# Antibody Fv variants against a DUF1450 domain-containing protein

A tyrosine in a stretch rich in cysteine and glycine marks the binding site on this target, a DUF1450 domain-containing protein from Bacillota. All structures and effects on binding described here are computed predictions, not measurements.

Target sequence: MTEIKFCENNFTFGTEETMKKLKENYSNADVSVEPCLGYCGDCAVGPYALVNDEMIQADTADELYEKIKDMI

Starting Fv: VH: QVQLVQSGAEVKKPGASVKVSCKASGYNITDSAIHWVRQAPGQGLEWMGWIAPRDGKTNYAQKVQGRVTMTADTSTSTAYMDLRSLRSDDTAVYYCARIRVHLGFGVWGQGTTVTVSS VL: DIVMTQTPLSLSVTPGQPASISCKSSQSLVNRGGYTDLYWYLQKPGQPPQLLIYEASNRASGVPDRFSGSGSGTDFTLKISRVEAEDVGIYYCMQALSSPFTFGQGTKVEIK

Predicted structure:
Amino acid sequence: MTEIKFCENNFTFGTEETMKKLKENYSNADVSVEPCLGYCGDCAVGPYALVNDEMIQADTADELYEKIKDMI
Amino acid sequence: QVQLVQSGAEVKKPGASVKVSCKASGYNITDSAIHWVRQAPGQGLEWMGWIAPRDGKTNYAQKVQGRVTMTADTSTSTAYMDLRSLRSDDTAVYYCARIRVHLGFGVWGQGTTVTVSS
Amino acid sequence: DIVMTQTPLSLSVTPGQPASISCKSSQSLVNRGGYTDLYWYLQKPGQPPQLLIYEASNRASGVPDRFSGSGSGTDFTLKISRVEAEDVGIYYCMQALSSPFTFGQGTKVEIK
């Protein structure tokens, strides 16, 4: 089961929609959100998530969704 | 072409406020953070904070916390930095810069000189 | 805050000779994804900074291959294999691992 973690502070880059689409479309993925993942610098840059503890970053939240989709 | 174009130079007295604008073109301003960096005459670069234009979330350097407000207007593709209670040591060139994942500050505004003199 | 220390602070170079600038951070700049959040900028006289090197060792678009970055962890180096007149300016390293983002003091490079 793929574990996917989002940072609530990162929702400012549109990742809440990414998270919701993943939850809706992939029942075999464990999608969760935490208030802070401890990546202060990366939160100031752009959208990201942790996929099986690996940091996945993108230029847009839509691109992030597509990258994560290919890892499930 | 991604560009950041800033407002013109300002001369202020101590205690006044200044609002610097940073107009973005060539990309959707909601896709990335805008950071503000200043440089006092003959000095190095000092990071001031950032804004995410999508929802207006900000983070400020402790040194300017309480005196700075960063805003953005997505309809005009413009970010703003408002610095209040100016002091002579706020005399600097103020830059906006766009950050991108992995690439850092790839695009900078031309700079806005703010002079604070009594 | 992460302290960034550059050496030397000033460098006079004969055209065509190499130059080397050191940048040391007070803690490791490797993020959880394995990327090194270290950047090099050149500020030419009268201009805003421009990106030279991202993630310690990658040249930004349009940057000549005489510029190279190396290092990891806390010790970083920018090298210019043959200094040209257009390379004059102040070089800054920057960390983007954690807020506040911090810069080195700058290294002024001049032609002798």

Numbering is sequential along each chain rather than by an antibody scheme, and residues without a heavy-chain or light-chain label are the target's. At the start, the light chain meets that tyrosine, Tyr39, and the helix after it, while the heavy chain reaches from the Thr12 loop across Ala44 and Val45 to Asp59. Each variant is made from the running best and compared with it.

1. The variant is heavy-chain Phe105→Arg + light-chain Arg32→Pro. The phenylalanine, in CDR-H3, has no lasting target contact, while the CDR-L1 arginine lies against Tyr39 and hydrogen-bonds to it. Predicted affinity increases, and both mutations are carried forward. The new arginine forms a salt bridge with Asp59. The proline still touches Tyr39, whose hydrogen bond passes to the backbone of light-chain Gly33. The added charge pair plausibly helps, though neither mutation is tested alone.

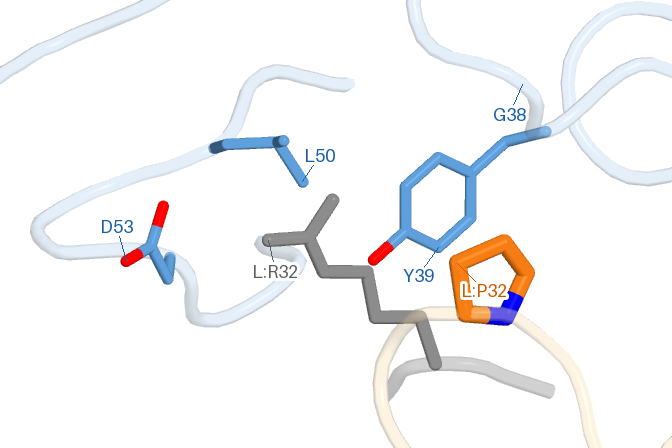
Light-chain Arg32→Pro, with the old side chain gray, the new one orange, and target Gly38, Tyr39, Leu50 and Asp53 blue. The close-ups each come from a single predicted structure, whose polar contacts are dashed; the text goes by what most predictions agree on, which may be fewer bonds.

2. Light-chain Asp37→Tyr replaces a CDR-L1 carboxylate lying close to Asp42. The modelled interaction gets stronger, making this the running best. The tyrosine rests against Asp42 and hydrogen-bonds to it, although the light chain loses contacts with Tyr39. Exchanging charge repulsion for a neutral hydrogen-bond donor probably explains the gain.

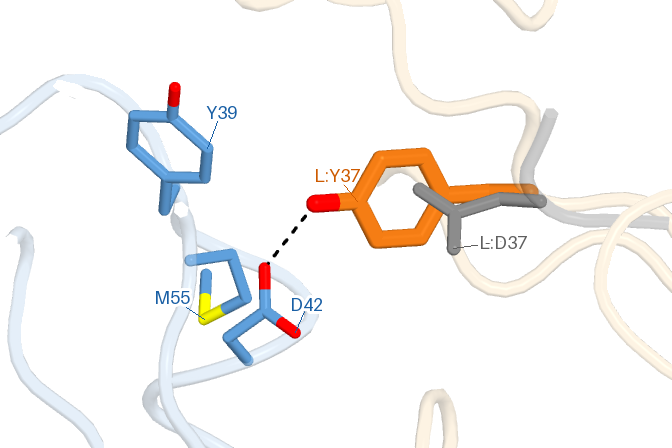
Light-chain Asp37→Tyr with target Tyr39, Asp42 and Met55.

3. Light-chain Ser99→Tyr enlarges a CDR-L3 residue that makes no regular contact. Predicted affinity decreases sharply, so serine stays. The tyrosine reaches Ala44 and hydrogen-bonds to the Cys40 backbone, but heavy-chain Ala33 and heavy-chain Val101 both lose Val45. In these surroundings, the ring may shift the helix away from the heavy chain.

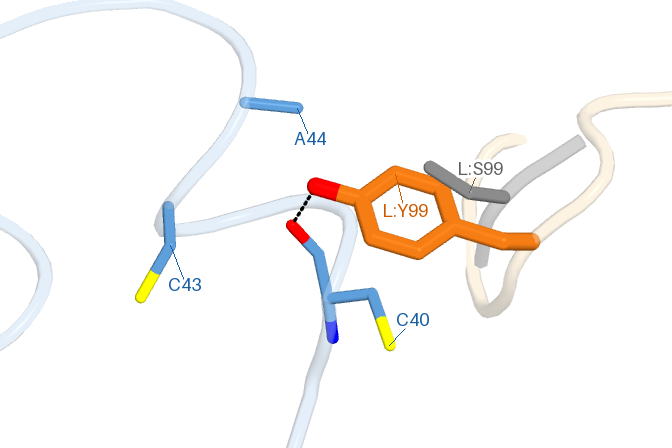
Light-chain Ser99→Tyr beside target Cys40, Cys43 and Ala44.

4. In heavy-chain Arg54→Asp + light-chain Tyr35→Asn, the original CDR-H2 arginine lies along Thr12, Phe13 and Gly14, and the CDR-L1 tyrosine contacts Met55 and hydrogen-bonds to its backbone. The pair ranks far lower and is dropped. The aspartate only grazes Thr12, and the asparagine hardly reaches Met55. Both seem too short to cover the surfaces left open.

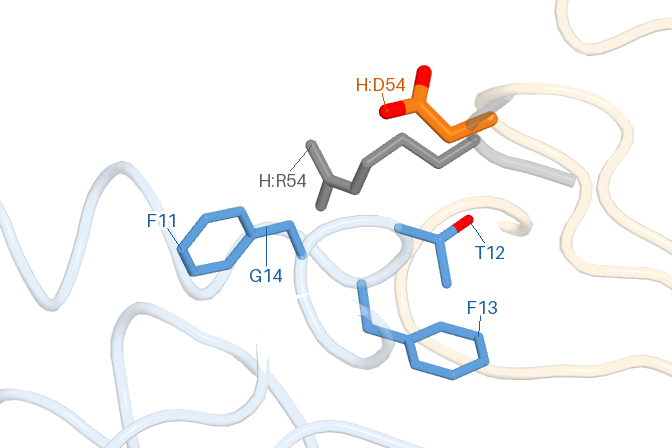
Heavy-chain Arg54→Asp at the target loop from Phe11 to Gly14.

5. Heavy-chain His102→Ser alters a CDR-H3 residue that hydrogen-bonds to Asp42, touches Met55 and Gln57, and bonds to Gln57 through its own backbone. The mutation is expected to reduce affinity and is not kept. Serine preserves only the Asp42 bond, suggesting that the ring's contact with the target strand matters.

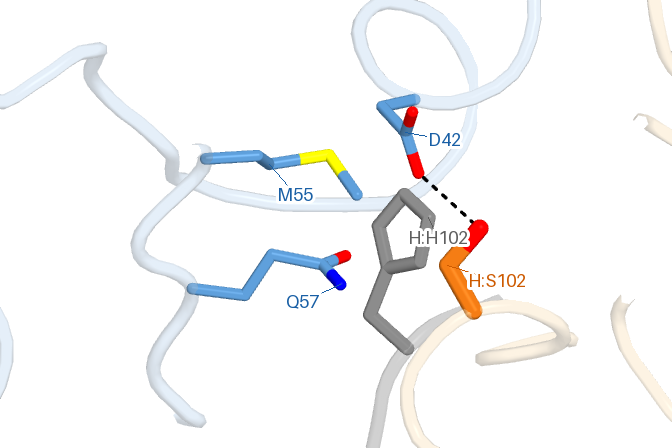
Heavy-chain His102→Ser with target Asp42, Met55 and Gln57.

6. Heavy-chain Arg54→Tyr + heavy-chain Asp55→Asn changes CDR-H2 neighbours, the first covering Thr12 to Gly14 and the second hydrogen-bonding to Thr12. The modelled interaction gets much weaker, and the running best stands. Both replacements retain those contacts, and only the contact between heavy-chain Leu103 and Ala58 disappears. The contacts do not explain so large a decline.

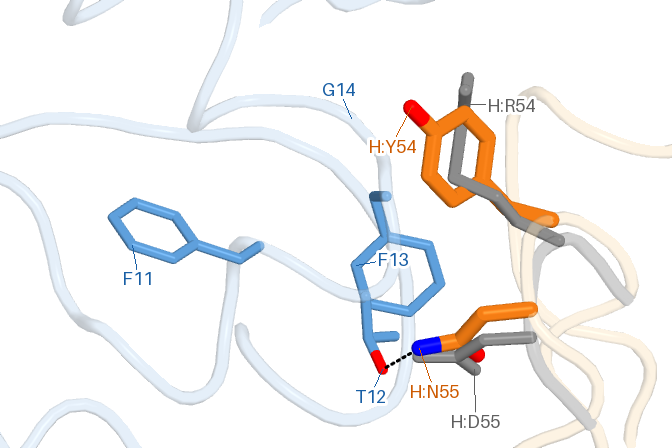
Heavy-chain Arg54→Tyr + heavy-chain Asp55→Asn near target Thr12, Phe13 and Gly14.

7. Heavy-chain Arg98→Glu + light-chain Asn31→Pro replaces a CDR-H3 arginine that brushes Asp59 and a CDR-L1 asparagine resting on Tyr39. This is predicted to destabilize the complex greatly, and neither is retained. Neither new residue holds a target contact, and CDR-H3 loses packing on Asp42, Val45 and Met55. An acid near Asp59 may be repelled, and proline may reshape the light-chain loop.

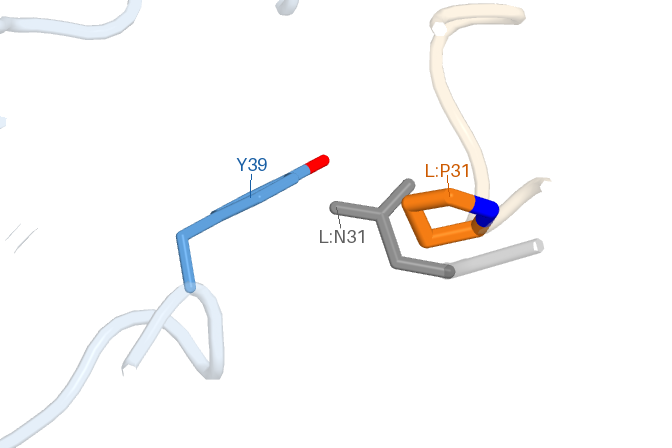
Light-chain Asn31→Pro next to target Tyr39.

8. Heavy-chain Val101→Phe + light-chain Ser99→Tyr enlarges a CDR-H3 valine touching Asp42 and Val45, along with the serine that lacks a target partner. The variant ranks higher and becomes the running best. The phenylalanine sits on Val45 and the tyrosine on Cys40, while heavy-chain Lys57 gains hydrogen bonds to Asn9. Since this tyrosine alone ranks far lower in variant 3, the phenylalanine appears either to accommodate it or to outweigh its cost.

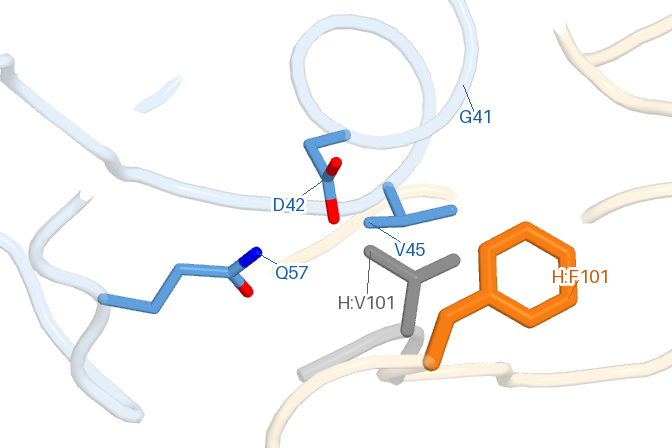
Heavy-chain Val101→Phe among target Gly41, Asp42, Val45 and Gln57.

9. Heavy-chain Arg54→Asp + heavy-chain Lys57→Asn removes two long, basic CDR-H2 side chains. The arginine covers Thr12 to Gly14, and the lysine touches Thr12 and hydrogen-bonds to Asn9. Predicted affinity decreases, so both originals stay. Each replacement merely skims Thr12. As in variant 4, lost reach is a likely cause, though the charge changes too.

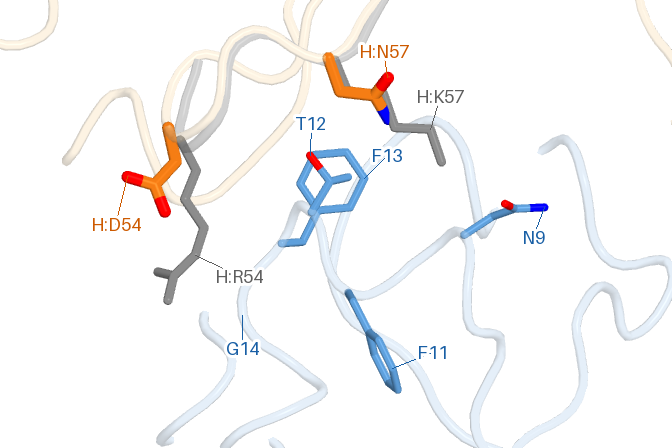
Heavy-chain Arg54→Asp + heavy-chain Lys57→Asn with target Asn9 and Phe11 to Gly14.

10. Light-chain Tyr37→Asp + light-chain Tyr99→Ser restores two starting residues. The first tyrosine contacts Tyr39, Gly41 and Asp42, hydrogen-bonding to the last, and the second touches Cys40. The reversion is expected to reduce affinity substantially and is discarded. Aspartate again faces Asp42, and serine finds no steady partner. Renewed repulsion would agree with variant 2, but the serine's share cannot be separated.

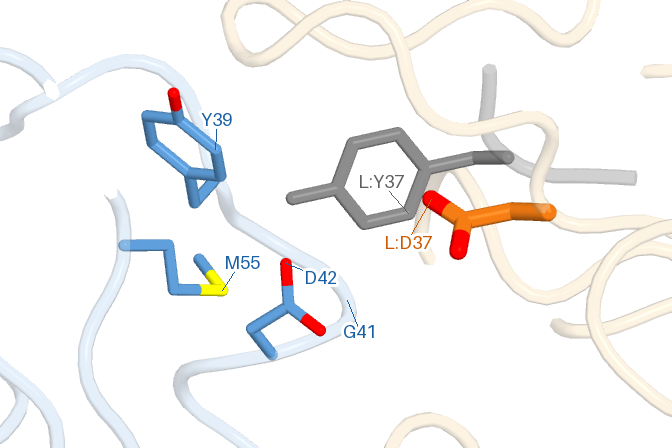
Light-chain Tyr37→Asp with target Tyr39, Gly41, Asp42 and Met55.

11. Heavy-chain Asp55→Ser + heavy-chain Phe101→Met changes the aspartate that touches and hydrogen-bonds to Thr12, and the ring on Val45. The variant ranks far lower and is set aside. Serine keeps the hydrogen bond without the packing, and methionine makes only glancing contact with Gly41 and Val45. A looser fit at either place could be responsible.

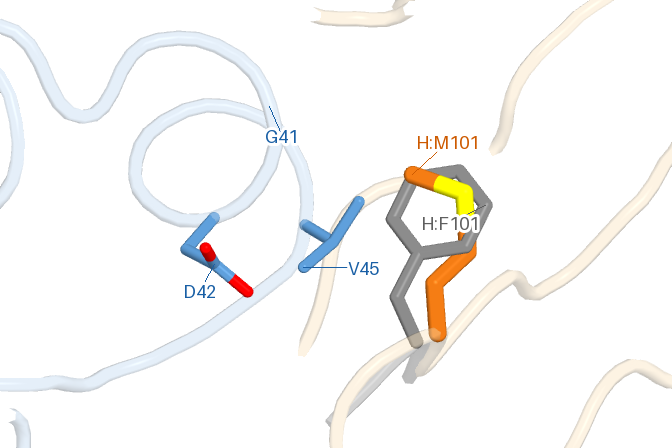
Heavy-chain Phe101→Met near target Gly41, Asp42 and Val45.

12. Heavy-chain Ser32→Asn + heavy-chain Ile99→Leu involves a CDR-H1 serine in faint contact with Phe13 and Val45, and a CDR-H3 isoleucine that just reaches Val45. The pair is predicted to stabilize the complex and is carried forward. Asparagine hydrogen-bonds to the Asp59 backbone, while leucine remains at the margin. The new bond is a plausible contributor, although the leucine could act indirectly.

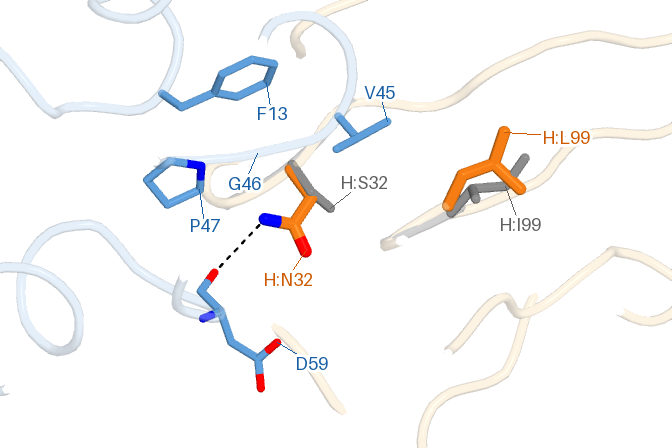
Heavy-chain Ser32→Asn + heavy-chain Ile99→Leu with target Phe13, Val45 and Asp59.

13. Light-chain Phe101→Tyr adds a hydroxyl to a CDR-L3 ring lying on Gly41 and Ala44. The modelled interaction gets weaker, and phenylalanine stays. Tyrosine gains a hydrogen bond to the Gly41 backbone but leaves Ala44, and light-chain Tyr37 loses Tyr39. The bond apparently does not repay the lost packing.

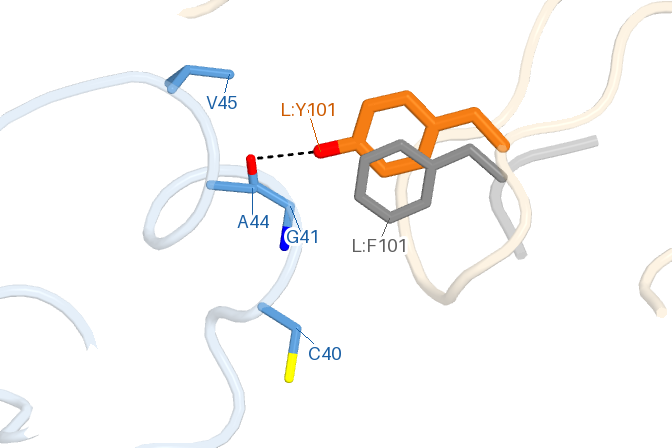
Light-chain Phe101→Tyr beside target Cys40, Gly41, Ala44 and Val45.

14. Light-chain Pro32→Phe + light-chain Gly33→Phe puts two rings into CDR-L1, where proline touches Gly38 and glycine brushes Tyr39. Predicted affinity decreases steeply, and the pair is dropped. The first ring has no stable contact, while the second reaches Tyr39, Leu50 and Asp53. CDR-H3 loses contacts with Val45, Gly46 and Met55, so the bulk or an altered loop shape may disturb how the Fv sits.

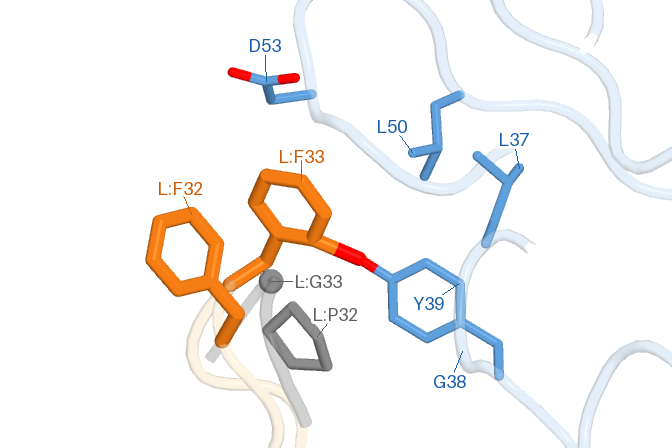
Light-chain Pro32→Phe + light-chain Gly33→Phe with target Gly38, Tyr39, Leu50 and Asp53.

15. Heavy-chain Asn32→Leu + light-chain Tyr35→Phe replaces side chains that hydrogen-bond to the backbones of Asp59 and Met55, respectively. The variant ranks lower and is not adopted. Leucine touches Asp59, and phenylalanine keeps the packing on Tyr39 and Met55. Both hydrogen bonds vanish, however, as does a salt bridge from heavy-chain Arg98 to Asp59. These polar losses together probably account for the result.

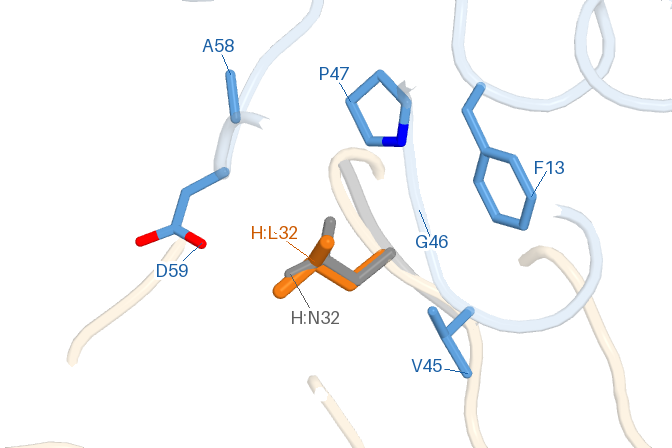
Heavy-chain Asn32→Leu near target Val45, Gly46, Ala58 and Asp59.

16. Heavy-chain Asn32→Thr changes only the asparagine bonded to the Asp59 backbone. Predicted affinity is essentially unchanged, and the running best keeps asparagine. Threonine gives up the bond and leans on Gly46, while heavy-chain His35 regains Val45. That hydrogen bond therefore seems replaceable by nearby packing.

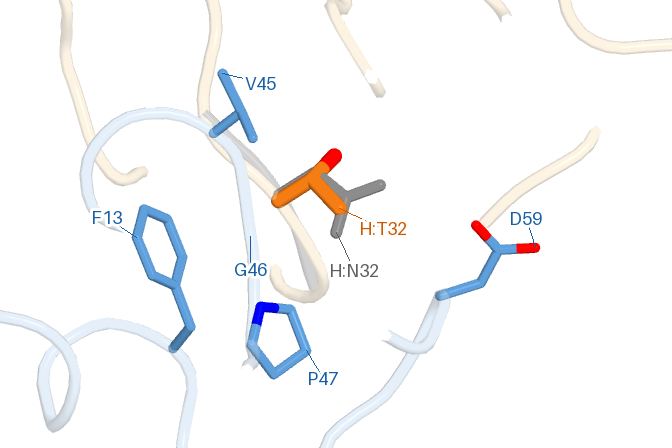
Heavy-chain Asn32→Thr with target Val45, Gly46, Pro47 and Asp59.

17. In heavy-chain His35→Leu + light-chain Tyr35→Met, the CDR-H1 histidine touches Ala44 and the tyrosine touches Tyr39 and Met55. They hydrogen-bond to the Ala44 and Met55 backbones, respectively. The modelled interaction gets far weaker, so both remain. Leucine scarcely reaches Val45, and methionine retains only packing on Met55. Losing two rings that combine packing with backbone bonds is the likely cost.

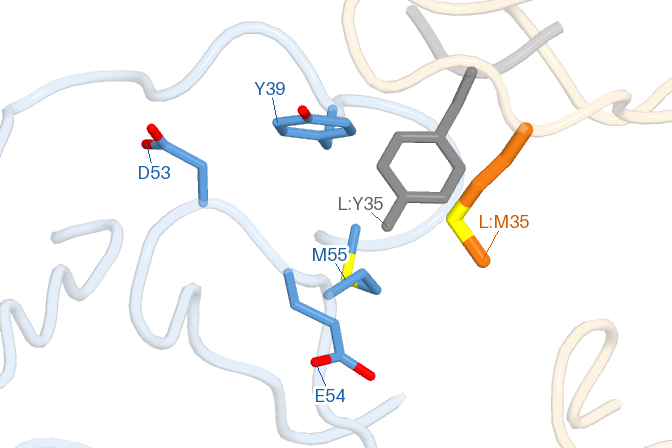
Light-chain Tyr35→Met beside target Tyr39, Asp53, Glu54 and Met55.

18. Heavy-chain Trp50→Tyr + light-chain Phe101→Trp exchanges a CDR-H2 ring on Thr12 and Ala44 and the CDR-L3 ring on Gly41 and Ala44. The variant ranks about level, leaving the running best in place. Tyrosine keeps Ala44 but not Thr12, and tryptophan keeps both of its predecessor's contacts. Alongside variant 13, this suggests that other aromatics are tolerated when Ala44 stays covered, though opposing effects could cancel.

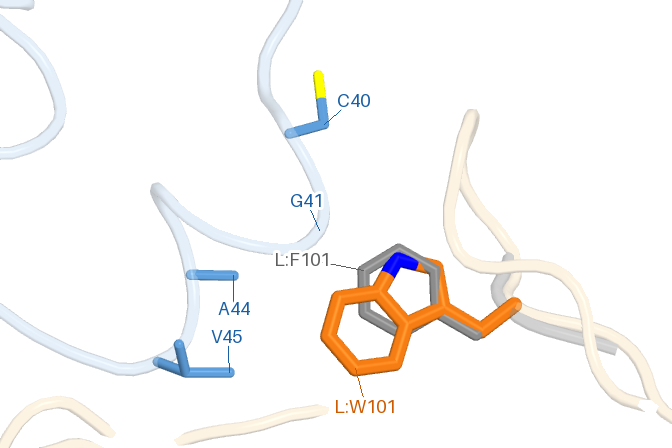
Light-chain Phe101→Trp with target Cys40, Gly41, Ala44 and Val45.

The best design overall is variant 12, which ranks far higher than the start. It carries heavy-chain Ser32→Asn + Ile99→Leu + Val101→Phe + Phe105→Arg, and light-chain Arg32→Pro + Asp37→Tyr + Ser99→Tyr.

Final Fv: VH: QVQLVQSGAEVKKPGASVKVSCKASGYNITDNAIHWVRQAPGQGLEWMGWIAPRDGKTNYAQKVQGRVTMTADTSTSTAYMDLRSLRSDDTAVYYCARLRFHLGRGVWGQGTTVTVSS VL: DIVMTQTPLSLSVTPGQPASISCKSSQSLVNPGGYTYLYWYLQKPGQPPQLLIYEASNRASGVPDRFSGSGSGTDFTLKISRVEAEDVGIYYCMQALSYPFTFGQGTKVEIK

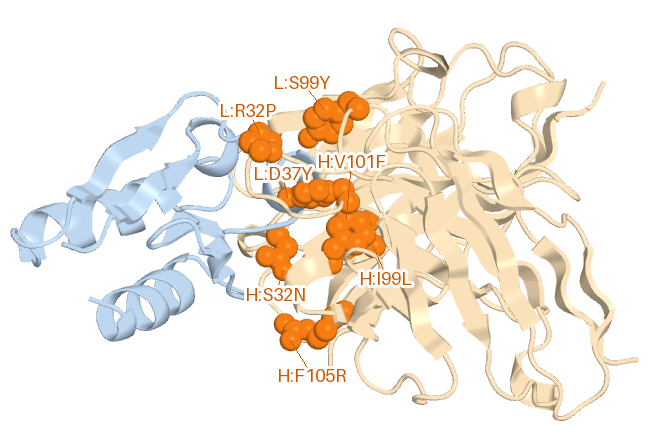
The final complex, with the target pale blue, the binder pale orange, and side chains that differ from the start as orange spheres.

The predictions favor a binder that complements the target's acids and covers its small helix residues with rings. Asp42 is better met by tyrosine than aspartate at light-chain 37, the only gain isolated by a single mutation, and Asp59 pairs with arginines at heavy-chain 98, 100 and 105. Aromatics at heavy-chain 50, heavy-chain 101 and light-chain 101 cover Gly41, Ala44 and Val45. Light-chain Tyr99 is favored only in company with heavy-chain Phe101.

Around this core, the higher-ranking designs keep heavy-chain His35 and light-chain Tyr35 for backbone hydrogen bonds, and heavy-chain His102 against Met55 and Gln57. They hold the Thr12 loop with heavy-chain Arg54, Asp55 and Lys57, and accept asparagine or threonine at heavy-chain 32. With the caution that much of the evidence comes from paired mutations, the predictions disfavor added acids near Asp42 or Asp59, shorter side chains at the Thr12 loop, bulky rings at light-chain 32 and 33, and new contacts made at the expense of packing on Ala44 and Val45.